The target was a diguanylate cyclase from Enterobacterales.

Target sequence: MCAAEDAPISLLLVDVDYFNKYNDNYGHPEGDRCLALLGNCLRESLTRDNQLVARYGGEEFALILPESDIQEALRLAQTIIRNVFSLHIEHAFSPFGRVTVSVGISTARAVDIAGSQQNIIIAADQALYQAKRGGRNRHAFVGV

Starting antibody Fv, numbered sequentially along each chain: VH: EVQLQESGPSLVKPSQTLSLTCSVTGDSVTSDAWSWIRKFPGNKLEYMGYILKSGLTYYHPSLKSRISITRDTSKNQYYLQLNSVTTEDTATYYCAREYGLYWGQGTSVTVSS VL: DIVLTQSPATLSVTPGDSVSLSCRASQSVSDNLHWYQQKSHESPRLLIKYADELESGIPSRFSGSGSGTDFTLSINSVETEDFGMYFCQQDFILPLTFGGGTKLEIK

Predicted structure:
Amino acid sequence: MCAAEDAPISLLLVDVDYFNKYNDNYGHPEGDRCLALLGNCLRESLTRDNQLVARYGGEEFALILPESDIQEALRLAQTIIRNVFSLHIEHAFSPFGRVTVSVGISTARAVDIAGSQQNIIIAADQALYQAKRGGRNRHAFVGV
Amino acid sequence: EVQLQESGPSLVKPSQTLSLTCSVTGDSVTSDAWSWIRKFPGNKLEYMGYILKSGLTYYHPSLKSRISITRDTSKNQYYLQLNSVTTEDTATYYCAREYGLYWGQGTSVTVSS
Amino acid sequence: DIVLTQSPATLSVTPGDSVSLSCRASQSVSDNLHWYQQKSHESPRLLIKYADELESGIPSRFSGSGSGTDFTLSINSVETEDFGMYFCQQDFILPLTFGGGTKLEIK
């Protein structure tokens, strides 16, 4: 119980880069197929049974990583970015020429999340903003 | 082009609630994050808090018990409410797009009897 | 909270001088350090993002450097329009924080 209270929890927020342009130019059915491929790619990238992928919004996904510190979260974010890039989904309207994702990461102790569940989400969302402003197709981290 | 304009009282008595409005033009208040930042006498700047695109709010820990940030999509405005003010809350208050990309002109608020 | 210490507090110069302003963080903020300018009677304006990236529309006489805990804003050949307050700001760890500022004034 004491170890569980100090255990880290990581959150990854994943957003599809230039997805509005994707839909505008390939159509919404193709956009839906793209999101399905990405959801599957994210689920296949998980390494433990207690990790979850959920749709967080129209073009955003959340990965919840219990008992995962910042180093483990960073490795998974890098893997996700590489795996999505390797799908080679054409995106002629992206500067990358293909579909990419940006990832925002935050990590907190489980005991701190029990006190304020929104802070890890807010930090991860701010990290995602930084990844996008830094050029997309990358990750960033914001601590709580 | 996005523009931000603060409005509200310039003088508030101690123990009262400070209420400020930021009017946003040129973009939707739901399409981005929006901040309240204040500048104290002596040029100290402080992030008070922000409302995210999702509607979630973050508040500076020292203000959490008395601050509220809300928005009204029909008026394209977001608001600051700061309860139980003291003279230490005397400052110039700014609204800002995101975390400081664009700032309003600022509104000076004095807390005094 | 991360404390950003700016030095000097005031810097008096003649137009044409080149200057450097320091910002030191109480712990590493990686390259998540940004610089703002505030002239008299104006709102703050973003100059430099991520330590060394010049914001669009900012004159090339401004430049930034540093990472981790030690950061520098440099102005090559100060112009009369450059006088005012300069603040550093970090967004690596919540809460977001600003430095205490450096006032650049005419000698």

All structures and changes in binding here were computed, not measured.

## Candidate 1

Heavy-chain K53A/Y58A was combined with light-chain L94V. K53 had no steady contact, Y58 rested on target I122, and L94 touched target A123 and V142 while hydrogen-bonding backbone to backbone with G143. In this variant, the predicted interaction was greatly weakened. No reliable pose emerged to explain why, and the starting design remained the current lead.

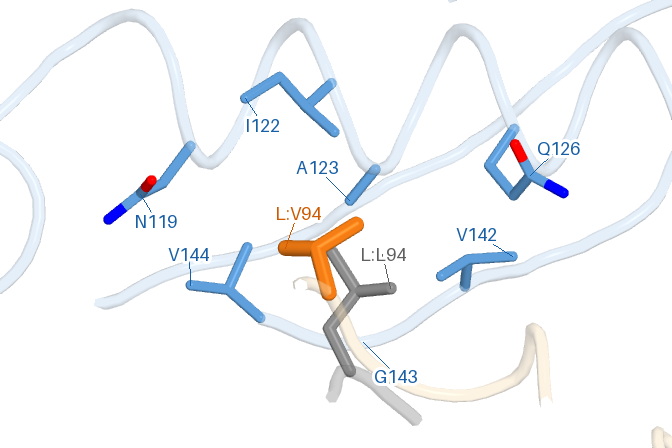
Light-chain L94V near target A123, V142 and G143, with the old side chain gray, the new one orange and target residues blue. Throughout, dashed lines are the polar contacts of just the one model drawn; the description keeps to bonds found in a majority of the models.

## Candidate 2

Light-chain F92Q replaced a ring that lay against target F141. When it was introduced, the model showed tighter binding, making this the current lead. Q92 kept the main-chain bond to target G143 and added a hydrogen bond to the F141 backbone, suggesting that this strand edge suited an amide better than a ring.

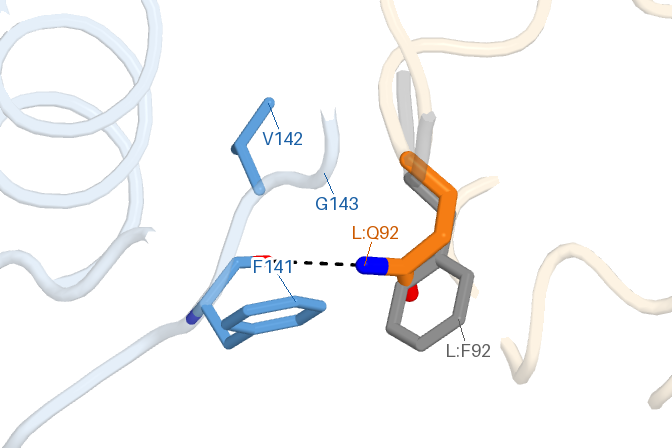
Light-chain F92Q beside target F141, V142 and G143.

## Candidate 3

Heavy-chain E98G came with light-chain I93Y. E98 had hydrogen-bonded to target Y129 and salt-bridged R133, while I93 only grazed target G143 and V144. The model expected binding to rise, and both substitutions were kept. G98 hardly reached Y129, but Y93 lay against F141 and G143. The broad ring may have outweighed the lost polar contacts, though neither substitution was tested alone.

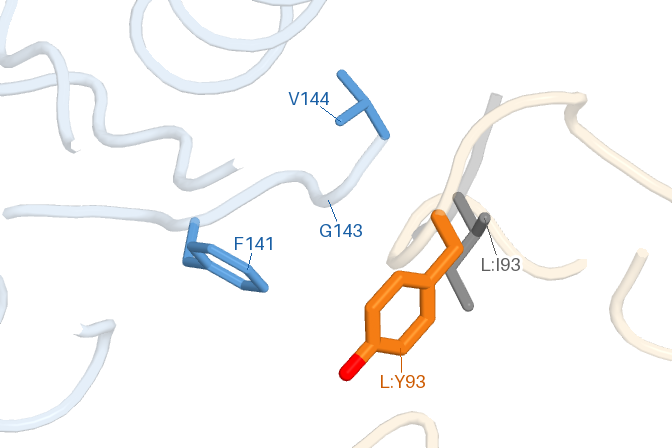
Light-chain I93Y beside target F141, G143 and V144.

## Candidate 4

Heavy-chain G98E/Y99E was paired with light-chain Y93I. G98 had skimmed target Y129, Y99 had contacted Q126 and Y129, and Y93 had covered F141 and G143. The modelled interaction was much weakened, so the current lead stayed. E98 hydrogen-bonded to Q126, but E99 touched only Y129, I93 touched only G143, and light-chain L96 lost Q126. Removing two aromatic surfaces probably cost more than the new bond returned.

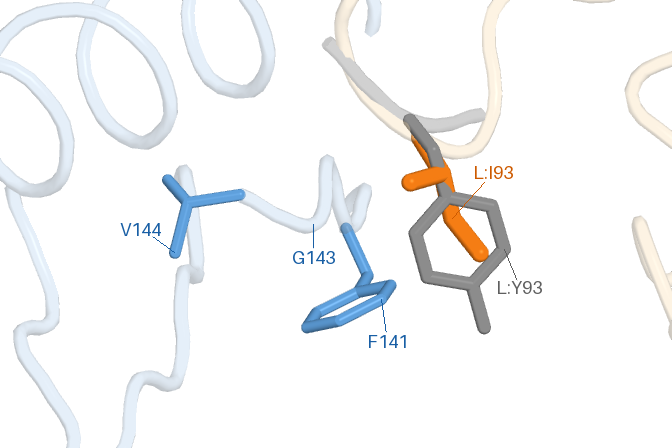
Light-chain Y93I beside target F141, G143 and V144.

## Candidate 5

Heavy-chain Y99D removed the ring contacting target Q126 and Y129. The prediction showed steady binding, and the substitution was not adopted. D99 made a backbone hydrogen bond with Y129 and touched R133. Heavy-chain S54 gained a bond to target D125, while contacts with I122 and Q126 were lost elsewhere, so the changes apparently balanced.

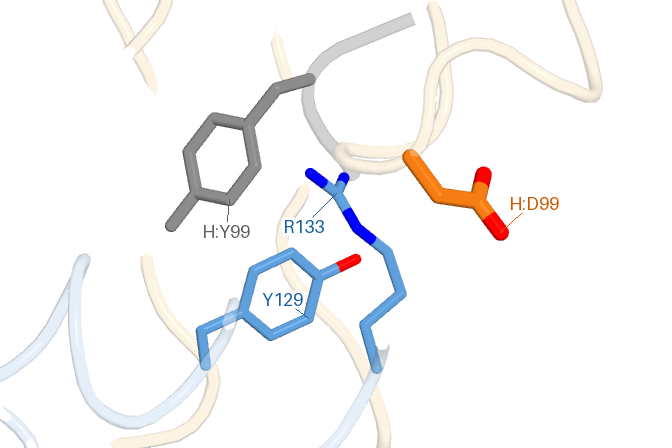
Heavy-chain Y99D near target Y129 and R133, with the old binder overlaid on the new pose.

## Candidate 6

Heavy-chain L101I accompanied light-chain D91N. L101 had brushed target R133, and D91 had held target Q130 through both side-chain and backbone hydrogen bonds. The model expected binding to fall, and the pair was dropped. I101 sat against R133, but N91 kept only the backbone bond. The carboxylate may have been the better acceptor for the Q130 amide.

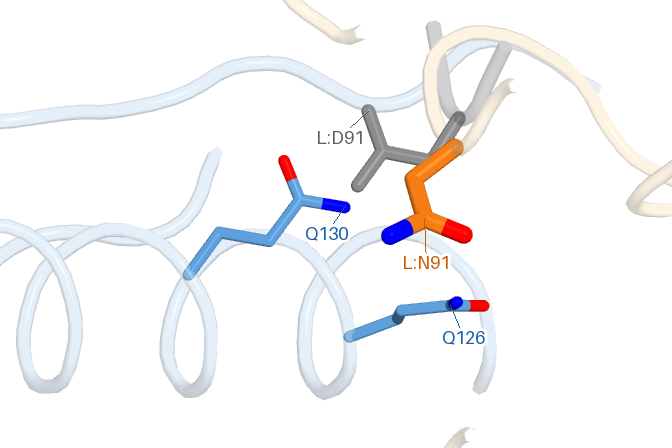
Light-chain D91N beside target Q126 and Q130.

## Candidate 7

Heavy-chain A33N enlarged a CDR-H1 residue with no consistent target contact. In this variant, the predicted interaction was preserved, leaving the current lead unchanged. N33 reached target Y129, a contact that seemed to add little alone.

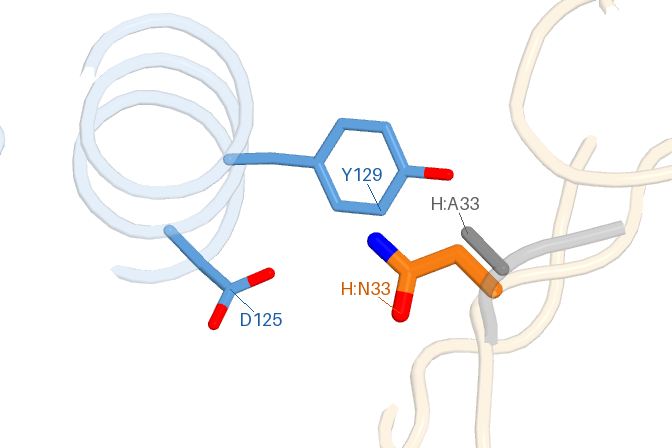
Heavy-chain A33N near target D125 and Y129.

## Candidate 8

Heavy-chain Y58H/G98V changed the ring on target I122 and the glycine beside target Y129. With these introduced, computed binding was looser, and neither was kept. H58 still met I122, and V98 only grazed Q126 and Y129. Heavy-chain Y99 and light-chain L96 both lost Q126, perhaps because valine displaced the loop, though gains elsewhere blurred the explanation.

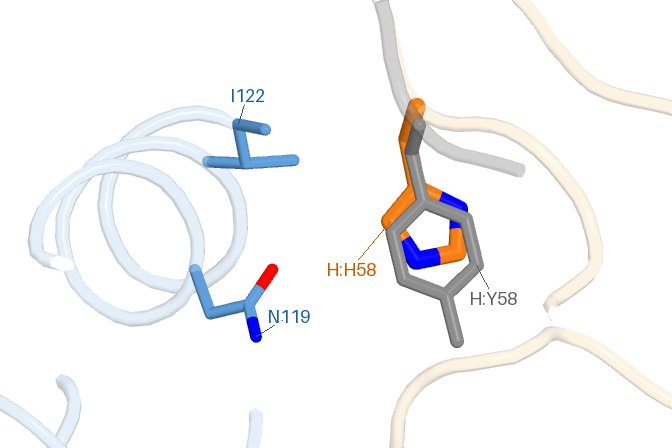
Heavy-chain Y58H near target N119 and I122.

## Candidate 9

Light-chain Q92F/Y93I restored two starting residues. Q92 had bonded to the backbone of target F141, and Y93 had covered F141 and G143. The model expected binding to fall sharply, so the current lead stood. F92 touched F141 without that hydrogen bond, and I93 reached only G143. The main-chain bond to G143 survived but apparently could not compensate.

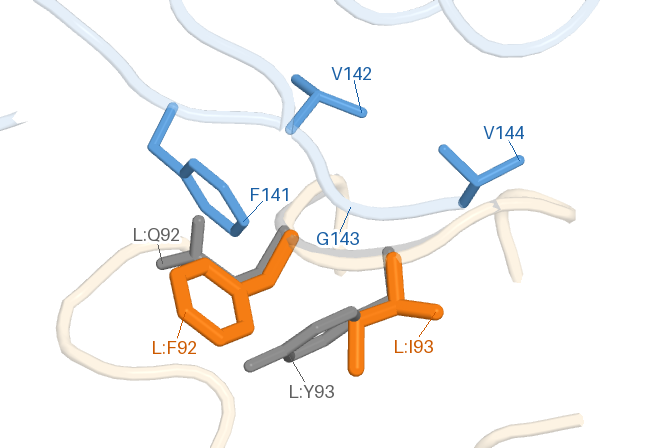
Light-chain Q92F/Y93I along target F141 through V144.

## Candidate 10

Heavy-chain L101D was joined by light-chain Y93L. L101 had scarcely touched target R133, while Y93 lay on F141 and G143. The predicted interaction was greatly weakened, and the candidate was discarded. D101 gained a hydrogen bond to target Y129 and a salt bridge to R133, but L93 missed F141. Losing the ring was a plausible cause, though burying an aspartate could also have been costly.

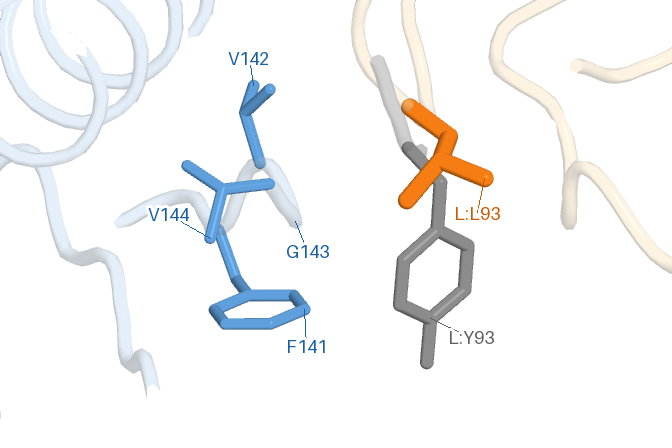
Light-chain Y93L along target F141 through V144.

## Candidate 11

Heavy-chain A33N/Y50G/Y99D altered all three heavy-chain CDRs. A33 had lacked steady contacts, Y50 now only brushed target I122 and Q126, and Y99 rested on Q126 and Y129. The model showed tighter binding, and this became the current lead. N33 met Y129, G50 had no stable partner, and D99 made a backbone bond with Y129 and a salt bridge with R133. Since A33N and Y99D had each been neutral alone, the gain probably needed their combination, the room left by Y50G, or both.

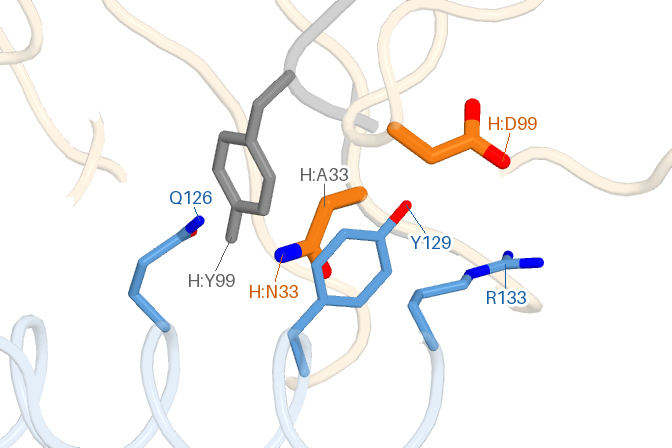
Heavy-chain Y99D/A33N near target Q126, Y129 and R133, with the old binder overlaid on the new pose.

## Candidate 12

Light-chain D91Y replaced the aspartate doubly hydrogen-bonded to target Q130. The model expected binding to fall steeply, and D91 was retained. Y91 bonded to target Q126, leaned on Q130 and kept the backbone bond, but lost the side-chain bond to Q130. As with N91, that loss probably mattered.

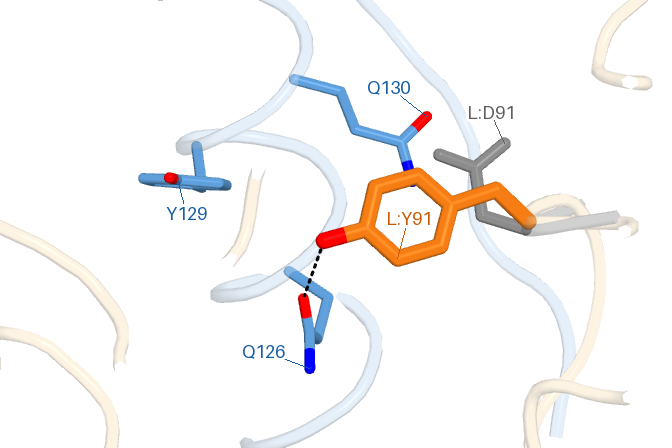
Light-chain D91Y among target Q126, Y129 and Q130.

## Candidate 13

Heavy-chain S54A/R97E changed a serine bonded to target D125 and an arginine close to the like-charged target R133. The modelled interaction was weakened, so both were rejected. E97 salt-bridged R133, and A54 touched target Y56 instead of D125. Heavy-chain D32 and D99 both lost hydrogen bonds to target Y129, suggesting that the new charge pairing did not repay the disrupted network.

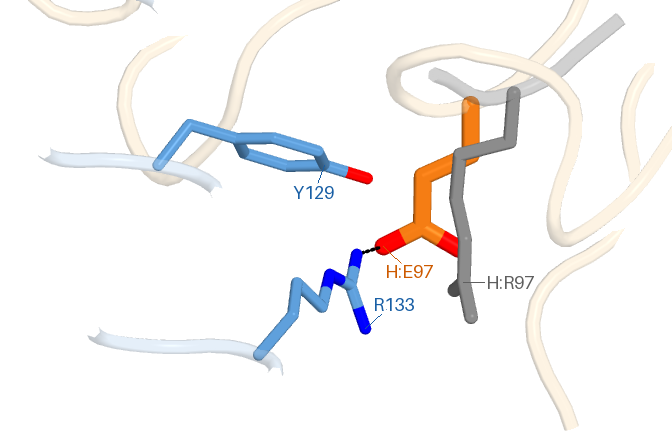
Heavy-chain R97E near target Y129 and R133.

## Candidate 14

Heavy-chain D32N/L52N/G98W came next. D32 had hydrogen-bonded to target Y129 and salt-bridged R133, L52 had rested on D125, and G98 had skimmed Y129. Predicted binding was far looser, and the current lead was unchanged. Without a trustworthy pose, the lost charge and crowding by tryptophan remained only possible explanations.

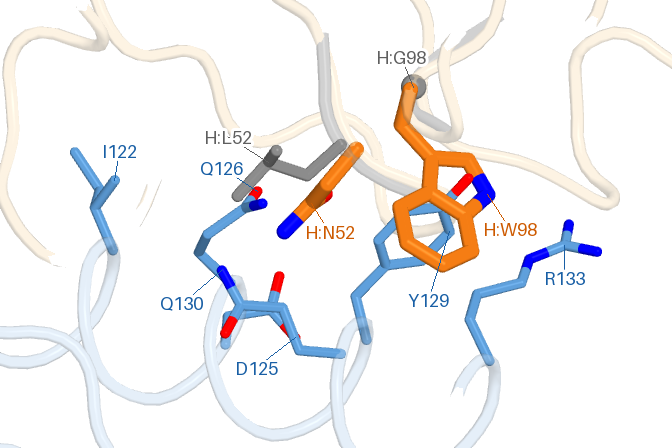
Heavy-chain L52N/G98W near target D125, Q126, Y129 and R133, with the variant overlaid on the earlier design's pose.

## Candidate 15

Heavy-chain Y58A was paired with light-chain L94N. Y58 had contacted target I122, and L94 had touched I122, A123 and V142. The model expected binding to rise, and this became the current lead. N94 kept the main-chain bond to G143 and hydrogen-bonded to target Q126. A58 made little contact, but heavy-chain L56 picked up I122 and L52 reached Q126. A polar bond and neighboring leucines may together have replaced the lost packing.

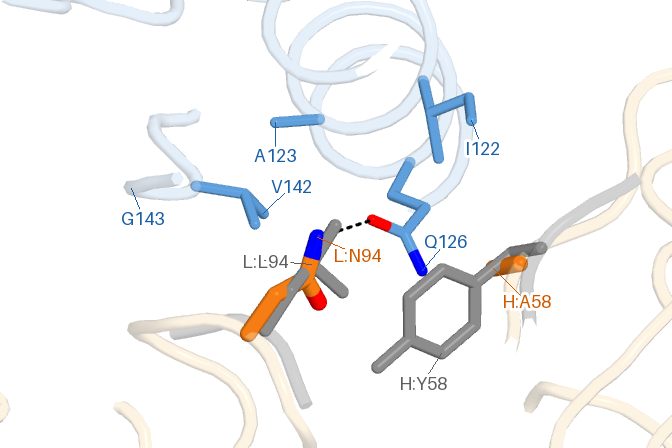
Light-chain L94N and heavy-chain Y58A near target I122, Q126 and G143.

## Candidate 16

Light-chain D91Y/Y93V replaced the aspartate holding target Q130 and the ring covering F141 and G143. The predicted interaction was weakened, and the pair was not kept. Y91 contacted Q126 and Q130 but again lacked the side-chain bond to Q130, while V93 only grazed G143 and V144. Both losses likely contributed.

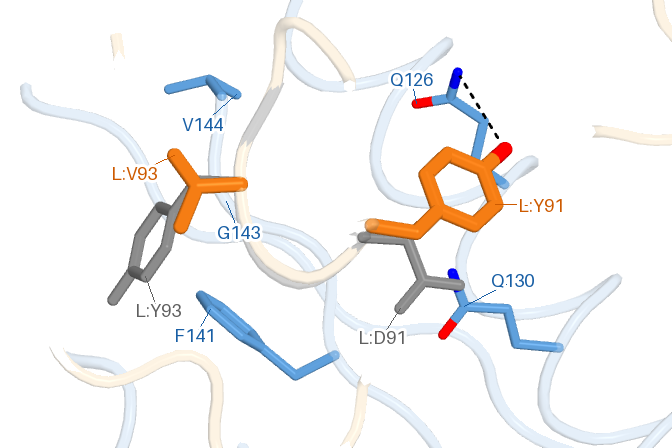
Light-chain D91Y/Y93V near target Q126, Q130, F141 and G143.

## What the predictions favored

Candidate 15 was the best overall, with a confidently modelled interface and far better predicted binding than the start. It carried heavy-chain A33N/Y50G/Y58A/E98G/Y99D and light-chain F92Q/I93Y/L94N.

Final sequence: VH: EVQLQESGPSLVKPSQTLSLTCSVTGDSVTSDNWSWIRKFPGNKLEYMGGILKSGLTAYHPSLKSRISITRDTSKNQYYLQLNSVTTEDTATYYCARGDGLYWGQGTSVTVSS VL: DIVLTQSPATLSVTPGDSVSLSCRASQSVSDNLHWYQQKSHESPRLLIKYADELESGIPSRFSGSGSGTDFTLSINSVETEDFGMYFCQQDQYNPLTFGGGTKLEIK

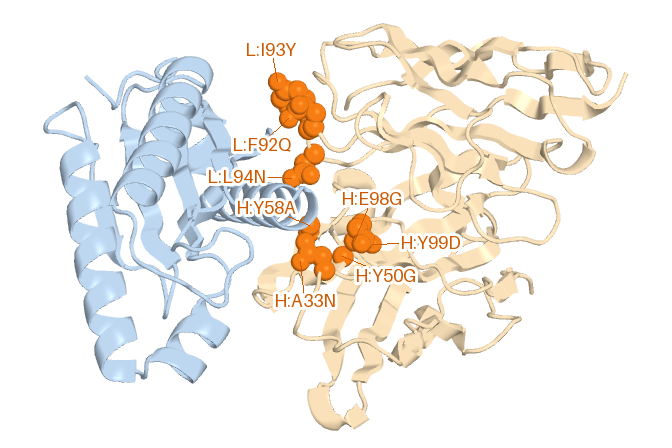
The final complex, with the target pale blue, the binder pale orange and side chains differing from the start as orange spheres.

Along target F141 to G143, the predictions favored light-chain glutamine at 92 for backbone hydrogen bonding, tyrosine at 93 to cover F141, and main-chain bonds from 92 and 94 to G143. On the target helix, they favored light-chain D91 and N32 bonding to Q130, and N94 bonding to Q126. Heavy-chain D32 and D99 supplied acids for target R133 and hydrogen bonds for Y129, while S54 bonded to D125 and L52 and L56 provided packing. Small residues at heavy-chain 50, 58 and 98 suited the final design, though none was tested alone.

The predictions argued against replacing light-chain D91, putting aliphatic residues at light-chain 93, or enlarging heavy-chain G98, although most of that evidence came from combined substitutions. Extra salt bridges to target R133 did not improve predicted binding when contacts with Y129 or F141 were given up alongside them.